Tuning an antibody Fv against a plasmid stabilization protein

The target is a plasmid stabilization protein from Pseudomonadota.

Target sequence: MTRARFTREARAEFLAQTAYYETLRKGLGARFRAEIEQAAQLAATFPLHGRPGPASTRSRLVADFPFKLVYAQADFGILIHAVAGDHQLPEYWLGRVRRNGT

Starting Fv, numbered sequentially along each chain: VH: QVQLVQSGAEVKKPGASVKVSCKASGYTSKYDVDNWMRQAPGQGLEWMGWILLLDGGATYADKFQGRVTFTLDTSISTAYMELSRLRSDDTAVYYCARVPASSAFPAPQKWGQGTLVTVSS VL: DVVMTQSPLSLPVTLGQPASISCRSSQSLVGYFGVTFLHWYLQKPGQSPQLLIYLISNRAWGVPDRFSGSGSGTDFTLKISRVEAEDVGVYYCMQLLNGRSTFGQGTKLEIK

Computed backbone of the complex, before any changes:
């Protein structure tokens, strides 16, 4: 049984970005959420298809939006550490992974 | 990183119009938003509105509704602000600022250098 | 439109001492999903504004940890734990609610 879970920090990023997109255009936040959920499901189903990164993480692009999910394997499936936008510094999320480690 | 370069200073007479350009270079997205602000000499920042790069949809502050228009030329990565029926109290530095679509914190982050518009008889 | 009221408007501070700036909105800024778009900017003399704090309490990249933000609903605060000479300038709060933004009047921080 493979499930995707978001850390508190990743969930906060997801909610803030979704709220912002909905402020710009009714329904845009809902589209963003749908693409995030699809990327999370694909990452949970095919965890090794993501691009390798530091601290045993992988990343998967979110369709149609300039974001990626940064995740690591966990007992229940995958744990998503960041909803990382293209404008963020590379690996700005790395401290989260090390705190939640192993 | 996106950078925003604005057109040069302008001197206008009352009743004229001014069109300020804001050219983006570097990474951009169709979901980016350009905000426009102004700052009169010795005064605070004043929000004029924003434009969504996706389709040119714009929102204007009530104070400027009917006098300001935001437009885009996506072929040259440039946004424009046109302010009509200028008055002397429109003398200000005008700024564009980008909210990147992919920001983990959707706030105006990159600001242009500012464009001084002077309205005098 | 939402009115953002800052206090004080002028803030002389001794180097090394703390500073606190208040920002109050005319209505609740709690929006969709409970998210509040409230940001703080610093405009140093002769410069364009720069983002300091976003979403109430998050420091922008490169902002020293002596800056902190807090608040909820209608009341927001920016604190500087130890003022340094480079902190001189005008501080603005900015909100986004229902697709529209407004700035506070600004707080001019000076070393006395």
């Amino acid at each position: 049984m493979t499930r995707a879970r978001f850390t508190r920090e990743a969930r906060a990023e997801f909610l803030a970005q979704t709220a912002y997109y909905e402020t710009l255009r009714k329904g845009l936040g809902a589209r963003f959420r749908a693409e995030i959920e699809q990327a999370a499901q694909l990452a949970a189903t095919f965890p090794l298809h993501g691009r390798p990164g530091p601290a045993s993480t992988r990343s998967r692009l979110v369709a149609d939006f300039p974001f990626k999910l940064v995740y690591a394997q966990a007992d229940f499936g995958i744990l998503i550490h960041a909803v990382a936008g293209d404008h963020q510094l590379p690996e700005y999320w790395l401290g989260r992974v090390r705190r939640n480690g192993t | 990183q996106v950078q925003l370069v604005q057109s040069g200073a302008e001197v206008k007479k009352p009743g004229a119009s001014v069109k300020v350009s804001c050219k983006a270079s570097g990474y951009t997205s169709k979901y980016d938003v350009d905000n426009w602000m102004r700052q009169a000499p010795g005064q605070g920042l004043e929000w004029m509105g924003w434009i969504l790069l996706l389709d040119g949809g714009a929102t204007y502050a009530d104070k400027f509704q009917g006098r300001v228009t935001f437009t885009l030329d996506t072929s040259i990565s440039t946004a424009y602000m046109e302010l009509s029926r200028l008055r002397s109290d429109d003398t200000a530095v005008y700024y564009c600022a980008r909210v990147p679509a992919s920001s983990a914190f959707p706030a105006p982050q990159k600001w242009g250098q500012g464009t001084l518009v002077t309205v005098s008889s | 439109d939402v009115v953002m009221t800052q206090s004080p408007l002028s803030l002389p501070v001794t180097l090394g001492q703390p500073a606190s700036i208040s920002c109050r909105s005319s209505q609740s800024l709690v929006g969709y999903f409970g998210v509040t778009f409230l940001h703080w900017y610093l405009q140093k003399p002769g410069q364009s504004p720069q983002l300091l704090i976003y979403l109430i309490s998050n420091r922008a990249w490169g902002v020293p940890d002596r800056f902190s933000g807090s608040g909820s609903g209608t009341d927001f605060t920016l604190k500087i734990s130890r003022v340094e000479a480079e902190d001189v300038g005008v501080y603005y709060c900015m909100q986004l609610l229902n697709g529209r933004s407004t700035f506070g009047q600004g707080t001019k921080l000076e070393i006395k």

All structures and outcomes here are computed predictions, and none has been measured in the lab.

Q: Is this binder improved by heavy-chain Ser102Gly?

A: It appears so; predicted binding improves. In CDR-H3, serine rests against target Pro66, Gly85 and Asp86 and hydrogen bonds to His87. Glycine instead bonds backbone to backbone with target Asp86 and His87, perhaps helped by its flexibility. CDR-H1 contacts shift too: heavy-chain Tyr27 leaves target Asp86, while target Asp64 gains a salt bridge to heavy-chain Lys30 and a hydrogen bond to heavy-chain Tyr31. This variant becomes the template, the best design so far and the basis for further changes.

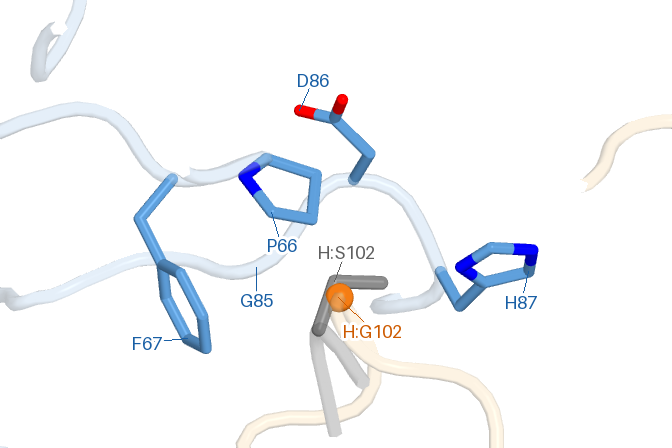
Heavy-chain Ser102Gly, with the old side chain gray, the new residue orange, and target Pro66, Phe67, Gly85, Asp86 and His87 blue. Only one of the repeated predictions is pictured each time, with dashes for its possible hydrogen bonds; a bond that most other predictions lack is treated as absent in the text.

Q: Would ordering heavy-chain Gly102His with light-chain Phe33Tyr give me a better binder than I have now?

A: No, the prediction is an equivalent binder, so the template stays. Histidine loses glycine's backbone bonds and only grazes the target, and the bonds to target Asp64 disappear. In CDR-L1, tyrosine trades contact with target Leu15 for a hydrogen bond to target Arg33. Gains and losses may offset each other.

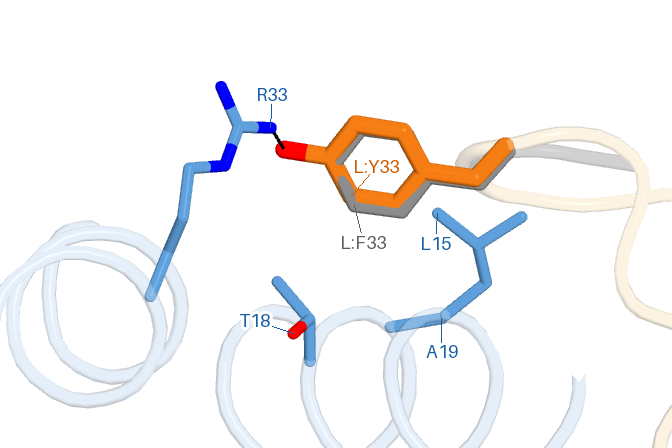
Light-chain Phe33Tyr beside target Leu15, Thr18, Ala19 and Arg33.

Q: How does heavy-chain Ser29Met plus Ala101Ile look for binding?

A: Poor; predicted binding deteriorates. Methionine in CDR-H1 settles against target Pro66, which serine hardly reaches. Isoleucine in CDR-H3 adds packing against target Tyr21 and Phe67, and its backbone hydrogen bond moves from target Tyr21 to His87. Meanwhile, heavy-chain Tyr31 loses its bond to target Asp64. The added bulk may displace the loops, though either change could be responsible. Both are dropped.

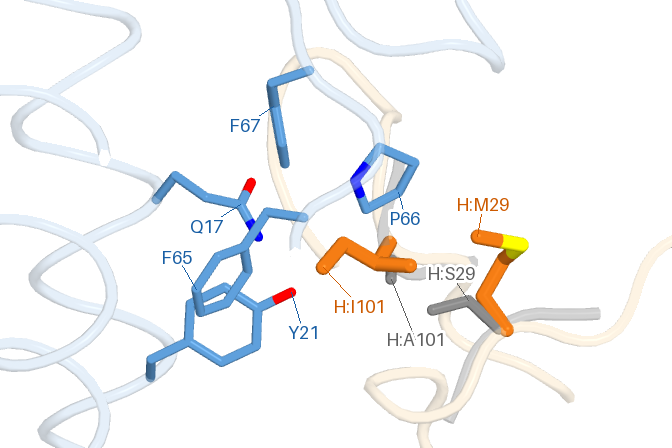
Heavy-chain Ala101Ile and Ser29Met near target Gln17, Tyr21, Phe65, Pro66 and Phe67.

Q: Is the light-chain Phe33Leu variant predicted to bind the target more strongly?

A: Yes, it is, and the change joins the template. Both side chains lie against target Leu15, Thr18 and Ala19, so the contacts alone don't explain the gain. A smaller, branched hydrophobic side chain may fit this helix face more comfortably than a flat ring.

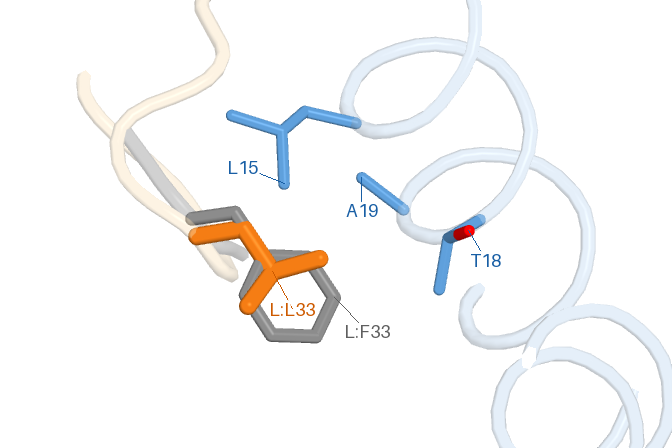
Light-chain Phe33Leu against target Leu15, Thr18 and Ala19.

Q: Is light-chain Val35Phe something I'd regret ordering, binding-wise?

A: Probably; modelled binding gets worse, so valine stays. This CDR-L1 position meets target Leu15, Ala16 and Ala19 with either residue, and no lost contact accounts for the decline. Alanines let a partner approach a helix closely, so there may be too little room for a ring.

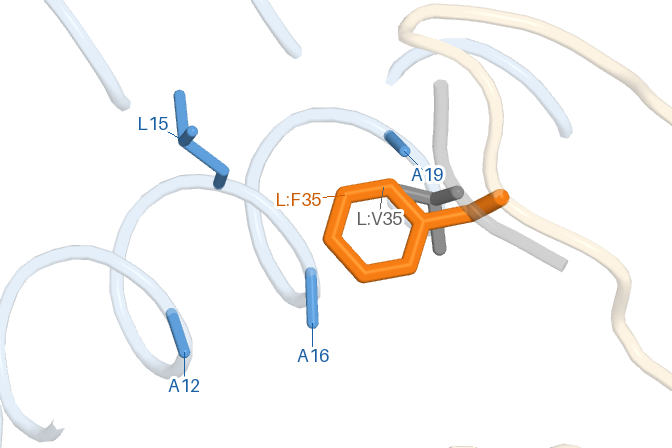
Light-chain Val35Phe with target Ala12, Leu15, Ala16 and Ala19.

Q: Is this binder improved by heavy-chain Tyr31His together with Ala104Gly?

A: It appears not; predicted binding is about the same. Histidine keeps tyrosine's packing against target Tyr21 and Phe65 but gives up Leu28 and Asp64. In CDR-H3, removing alanine's methyl group leaves little contact with target Gln88. The retained aromatic partners may matter more than those lost. The template is unchanged.

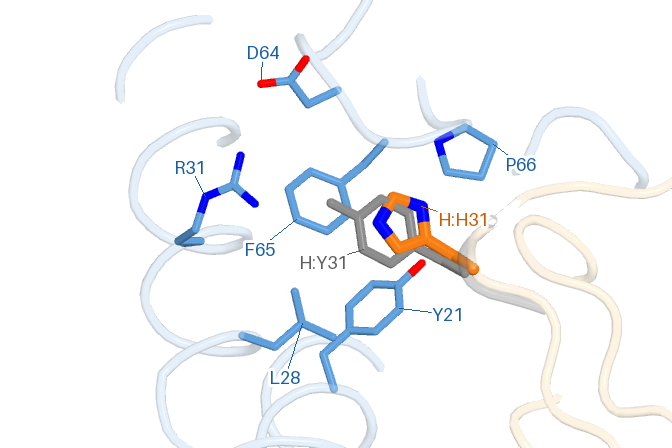
Heavy-chain Tyr31His among target Tyr21, Leu28, Asp64 and Phe65.

Q: Would ordering heavy-chain Tyr31Leu give me a better binder than the template?

A: No, an equivalent one is expected, and tyrosine stays. Leucine also holds on to target Tyr21 and Phe65. Contact with target Leu28 goes, as do the hydrogen bond and the neighboring salt bridge to target Asp64. That suggests these polar bonds are dispensable when the hydrophobic packing is good.

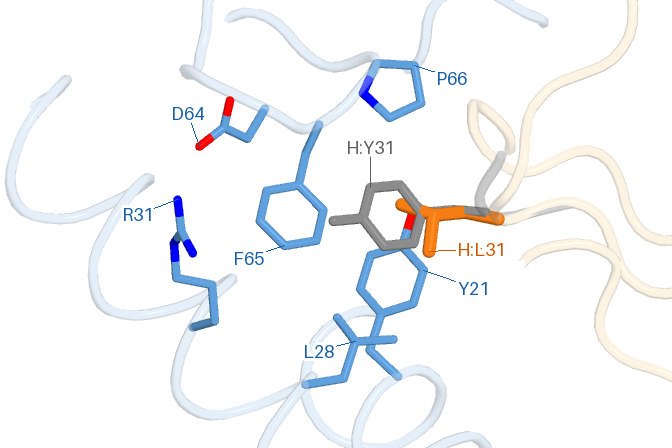
Heavy-chain Tyr31Leu with target Tyr21, Leu28, Asp64 and Phe65.

Q: How does heavy-chain Asp55Glu look for binding?

A: Unremarkable, with computed binding essentially unchanged. This CDR-H2 residue forms a salt bridge with target Arg25 either way, and the longer glutamate also lies against the arginine. The shared negative charge seems more relevant than the length. The template keeps aspartate.

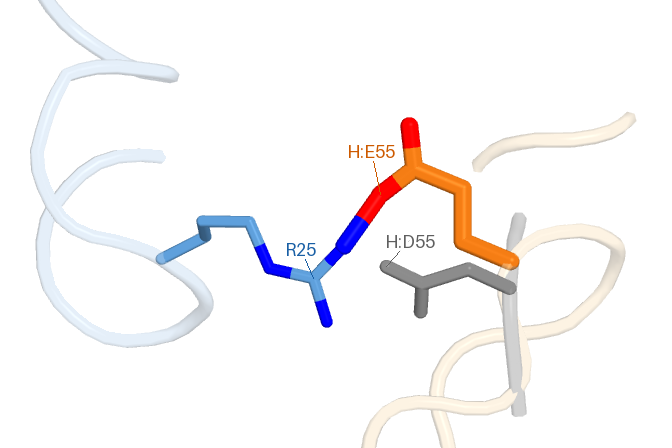
Heavy-chain Asp55Glu next to target Arg25.

Q: Is the heavy-chain Tyr31Asn variant predicted to bind more strongly?

A: No, it is predicted to bind more weakly and is set aside. Small, polar asparagine only brushes target Asp64 and Pro66, and the salt bridge from heavy-chain Lys30 breaks. Leucine loses that bridge without penalty, so the likelier cause is that asparagine also abandons target Tyr21 and Phe65.

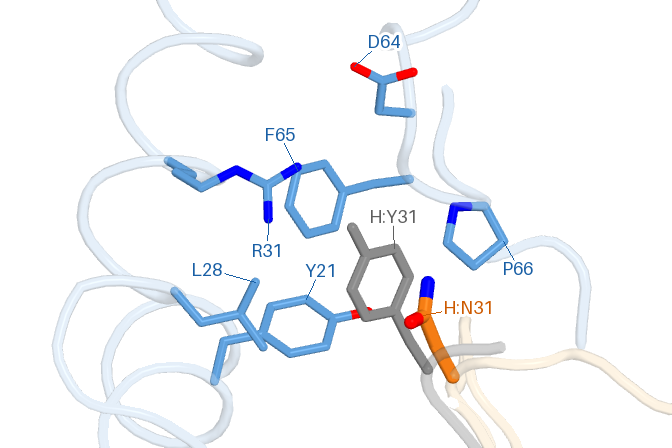
Heavy-chain Tyr31Asn near target Tyr21, Asp64, Phe65 and Pro66.

Q: Would I regret ordering heavy-chain Gly102Ser with Ala104Gly?

A: No, the pair improves predicted binding, and both enter the template. Serine keeps the backbone bonds to target Asp86 and His87 while adding packing against Pro66 and His87. The new glycine loosens contact with target Gln88. Since removing this serine helps in the first round, its value seems to depend on context. A nearby glycine may let the loop accommodate it, but this round doesn't separate the two changes.

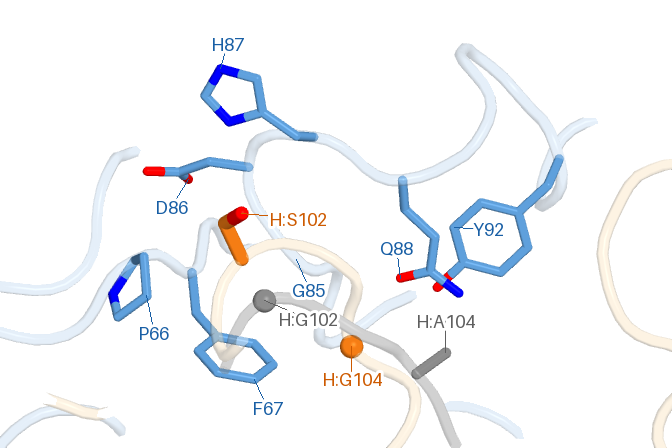
Heavy-chain Gly102Ser and Ala104Gly with target Pro66, Asp86, His87 and Gln88.

Q: Is this binder improved by light-chain Leu55Gly?

A: It appears not; modelled binding worsens, and leucine stays. This CDR-L2 residue only skims target Ala16, and glycine makes no lasting contact. Yet heavy-chain Lys30 and Tyr31 let go of target Asp64, while heavy-chain Tyr27 returns to target Asp86. Leucine may support the surrounding loops, since its direct contact explains little.

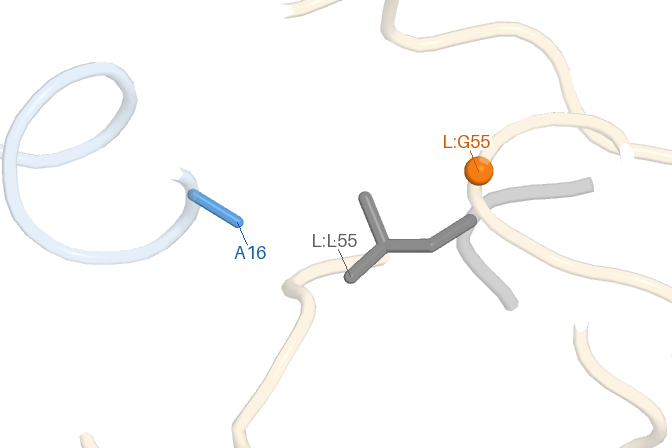
Light-chain Leu55Gly near target Ala16.

Q: Would ordering heavy-chain Ser102Arg get me a better binder?

A: No, it is predicted to be equivalent, so serine remains. Arginine preserves the packing and backbone bonds, adding a salt bridge to target Asp86 and a hydrogen bond to His87. However, heavy-chain Ala101 leaves target Pro66, and light-chain Trp61 leaves target Leu89. Those losses, or the cost of immobilizing a long side chain, may cancel the benefit.

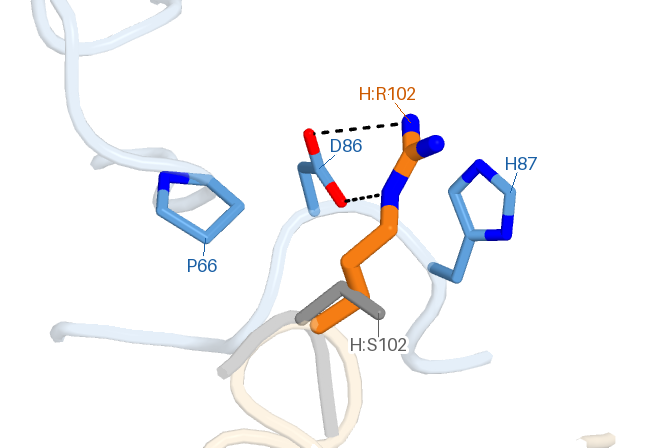
Heavy-chain Ser102Arg beside target Pro66, Asp86 and His87.

Q: How does heavy-chain Lys30Arg plus Tyr31Ile look for binding?

A: Poor; computed binding declines, and neither change is kept. Arginine has lysine's charge but fails to keep the salt bridge to target Asp64. Isoleucine retains only target Phe65 among tyrosine's partners. Losing target Tyr21 echoes the asparagine variant and may be the main cost, although arginine could contribute.

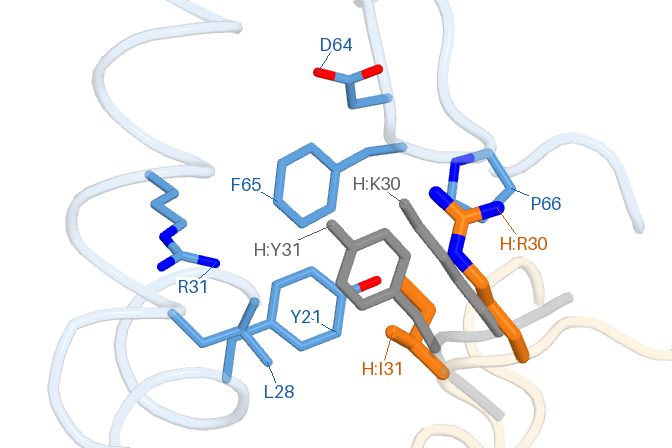
Heavy-chain Tyr31Ile and Lys30Arg with target Tyr21, Leu28, Arg31, Asp64 and Phe65.

Q: Is the variant with heavy-chain Ser103Gly and light-chain Val35Leu predicted to bind more strongly?

A: No, its predicted binding is far weaker, and the template stands. Heavy-chain position 103 has little target contact either way, but its neighbor Ser102 loses the backbone bond to target Asp86. Leucine meets the same target residues as valine: Leu15, Ala16 and Ala19. Consecutive glycines may slacken CDR-H3, or leucine may crowd the helix. The contacts don't fully explain so large a drop.

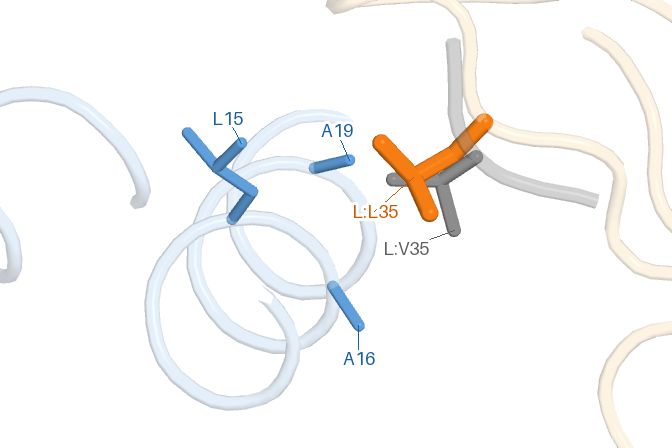
Light-chain Val35Leu against target Leu15, Ala16 and Ala19.

Q: Is heavy-chain Ser103Thr with Phe105Tyr something I'd regret ordering?

A: Not really; expected binding is about the same. In CDR-H3, threonine gains a backbone hydrogen bond to target Gln88, while tyrosine mostly loses phenylalanine's packing against that residue. Light-chain Trp61 also picks up target Tyr92. It looks like an even exchange, and neither change is carried forward.

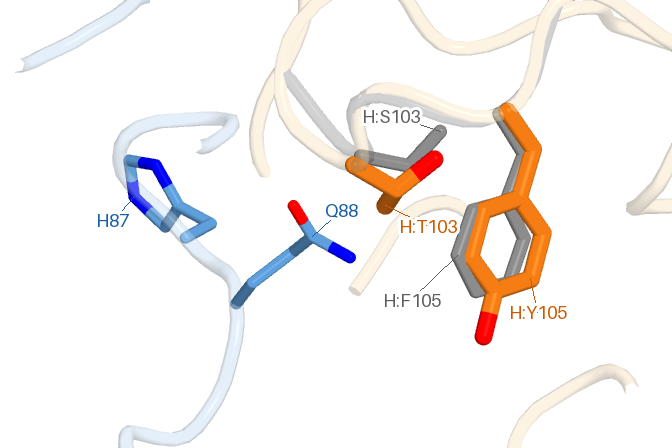
Heavy-chain Ser103Thr and Phe105Tyr near target His87 and Gln88.

Q: Is this binder improved by heavy-chain Ser29Asn with Phe105Ile?

A: It appears so; predicted binding improves, making this the new template. Asparagine reaches target Pro66 more fully than serine, while isoleucine largely withdraws from target Gln88. Methionine also reaches that proline in an earlier pair that fares worse, so the contact is no guarantee. Isoleucine might instead help the shape of CDR-H3, but neither change can be credited alone.

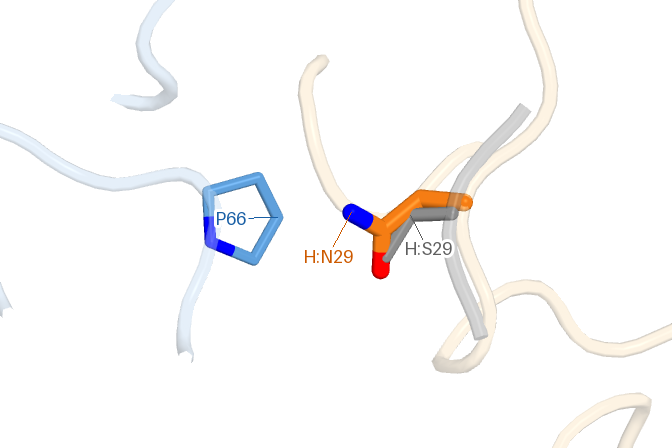
Heavy-chain Ser29Asn beside target Pro66.

Q: Would ordering light-chain Phe37Tyr give me a better binder than I have now?

A: No, the two are predicted to be comparable, and phenylalanine stays. Either CDR-L1 ring sits against target Ala19 and Tyr20. Tyrosine adds hydrogen bonding to the target backbone at Ala16 and Tyr20, while light-chain Leu96 loses target Thr23. The new bonds may only repay the cost of taking a hydroxyl out of water.

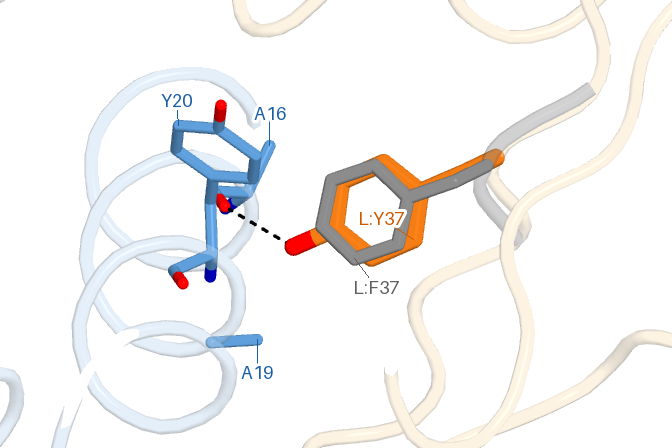
Light-chain Phe37Tyr with target Ala16, Ala19 and Tyr20.

Q: How does heavy-chain Pro106Tyr with light-chain Phe37Trp look for binding?

A: Very poor; predicted binding deteriorates sharply, and both are dropped. Proline in CDR-H3 rests on target Tyr20, and tyrosine extends that contact to Ala16 and Gln17. Tryptophan keeps target Ala19 and Tyr20. Elsewhere, heavy-chain Lys30 and Tyr31 lose target Asp64. Enlarging both residues against one helix may shift the whole Fv, and removing proline may reshape its loop.

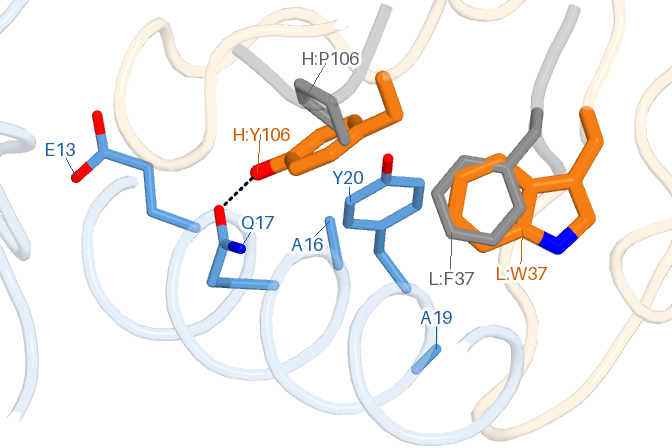
Heavy-chain Pro106Tyr and light-chain Phe37Trp with target Ala16, Gln17, Ala19 and Tyr20.

The best design overall carries heavy-chain Ser29Asn, Ala104Gly and Phe105Ile plus light-chain Phe33Leu, with heavy-chain position 102 back at serine. It is predicted to bind far better than the start, and its interface is modelled with confidence.

Final sequences: VH: QVQLVQSGAEVKKPGASVKVSCKASGYTNKYDVDNWMRQAPGQGLEWMGWILLLDGGATYADKFQGRVTFTLDTSISTAYMELSRLRSDDTAVYYCARVPASSGIPAPQKWGQGTLVTVSS VL: DVVMTQSPLSLPVTLGQPASISCRSSQSLVGYLGVTFLHWYLQKPGQSPQLLIYLISNRAWGVPDRFSGSGSGTDFTLKISRVEAEDVGVYYCMQLLNGRSTFGQGTKLEIK

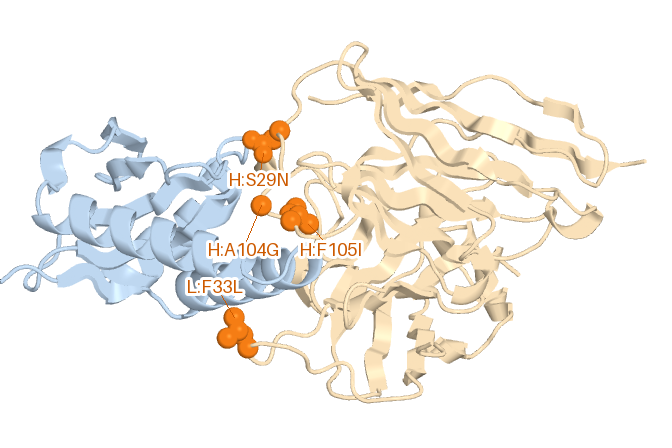
The final complex, with the target pale blue, the binder pale orange, and side chains that differ from the start as orange spheres.

So what does this target want? Along its helix from Leu15 to Tyr20, the predictions favor hydrophobic residues without extra bulk: light-chain Leu33, Val35 and Phe37 (or tyrosine), alongside heavy-chain Pro106. Heavy-chain position 31 does best with a side chain that reaches both target Tyr21 and Phe65, such as tyrosine or leucine. Either acidic residue at heavy-chain position 55 suits target Arg25.

In CDR-H3, the predictions favor backbone pairing with target Asp86 and His87, using heavy-chain Ser102 together with Gly104. Heavy-chain Asn29 and Ile105 are likewise favored as a pair. They argue against enlarging light-chain Val35, trimming light-chain Leu55 to glycine, putting asparagine at heavy-chain position 31, or crowding larger rings around target Tyr20. Added polar bonds often leave predicted binding unchanged, so fit appears to be the better guide.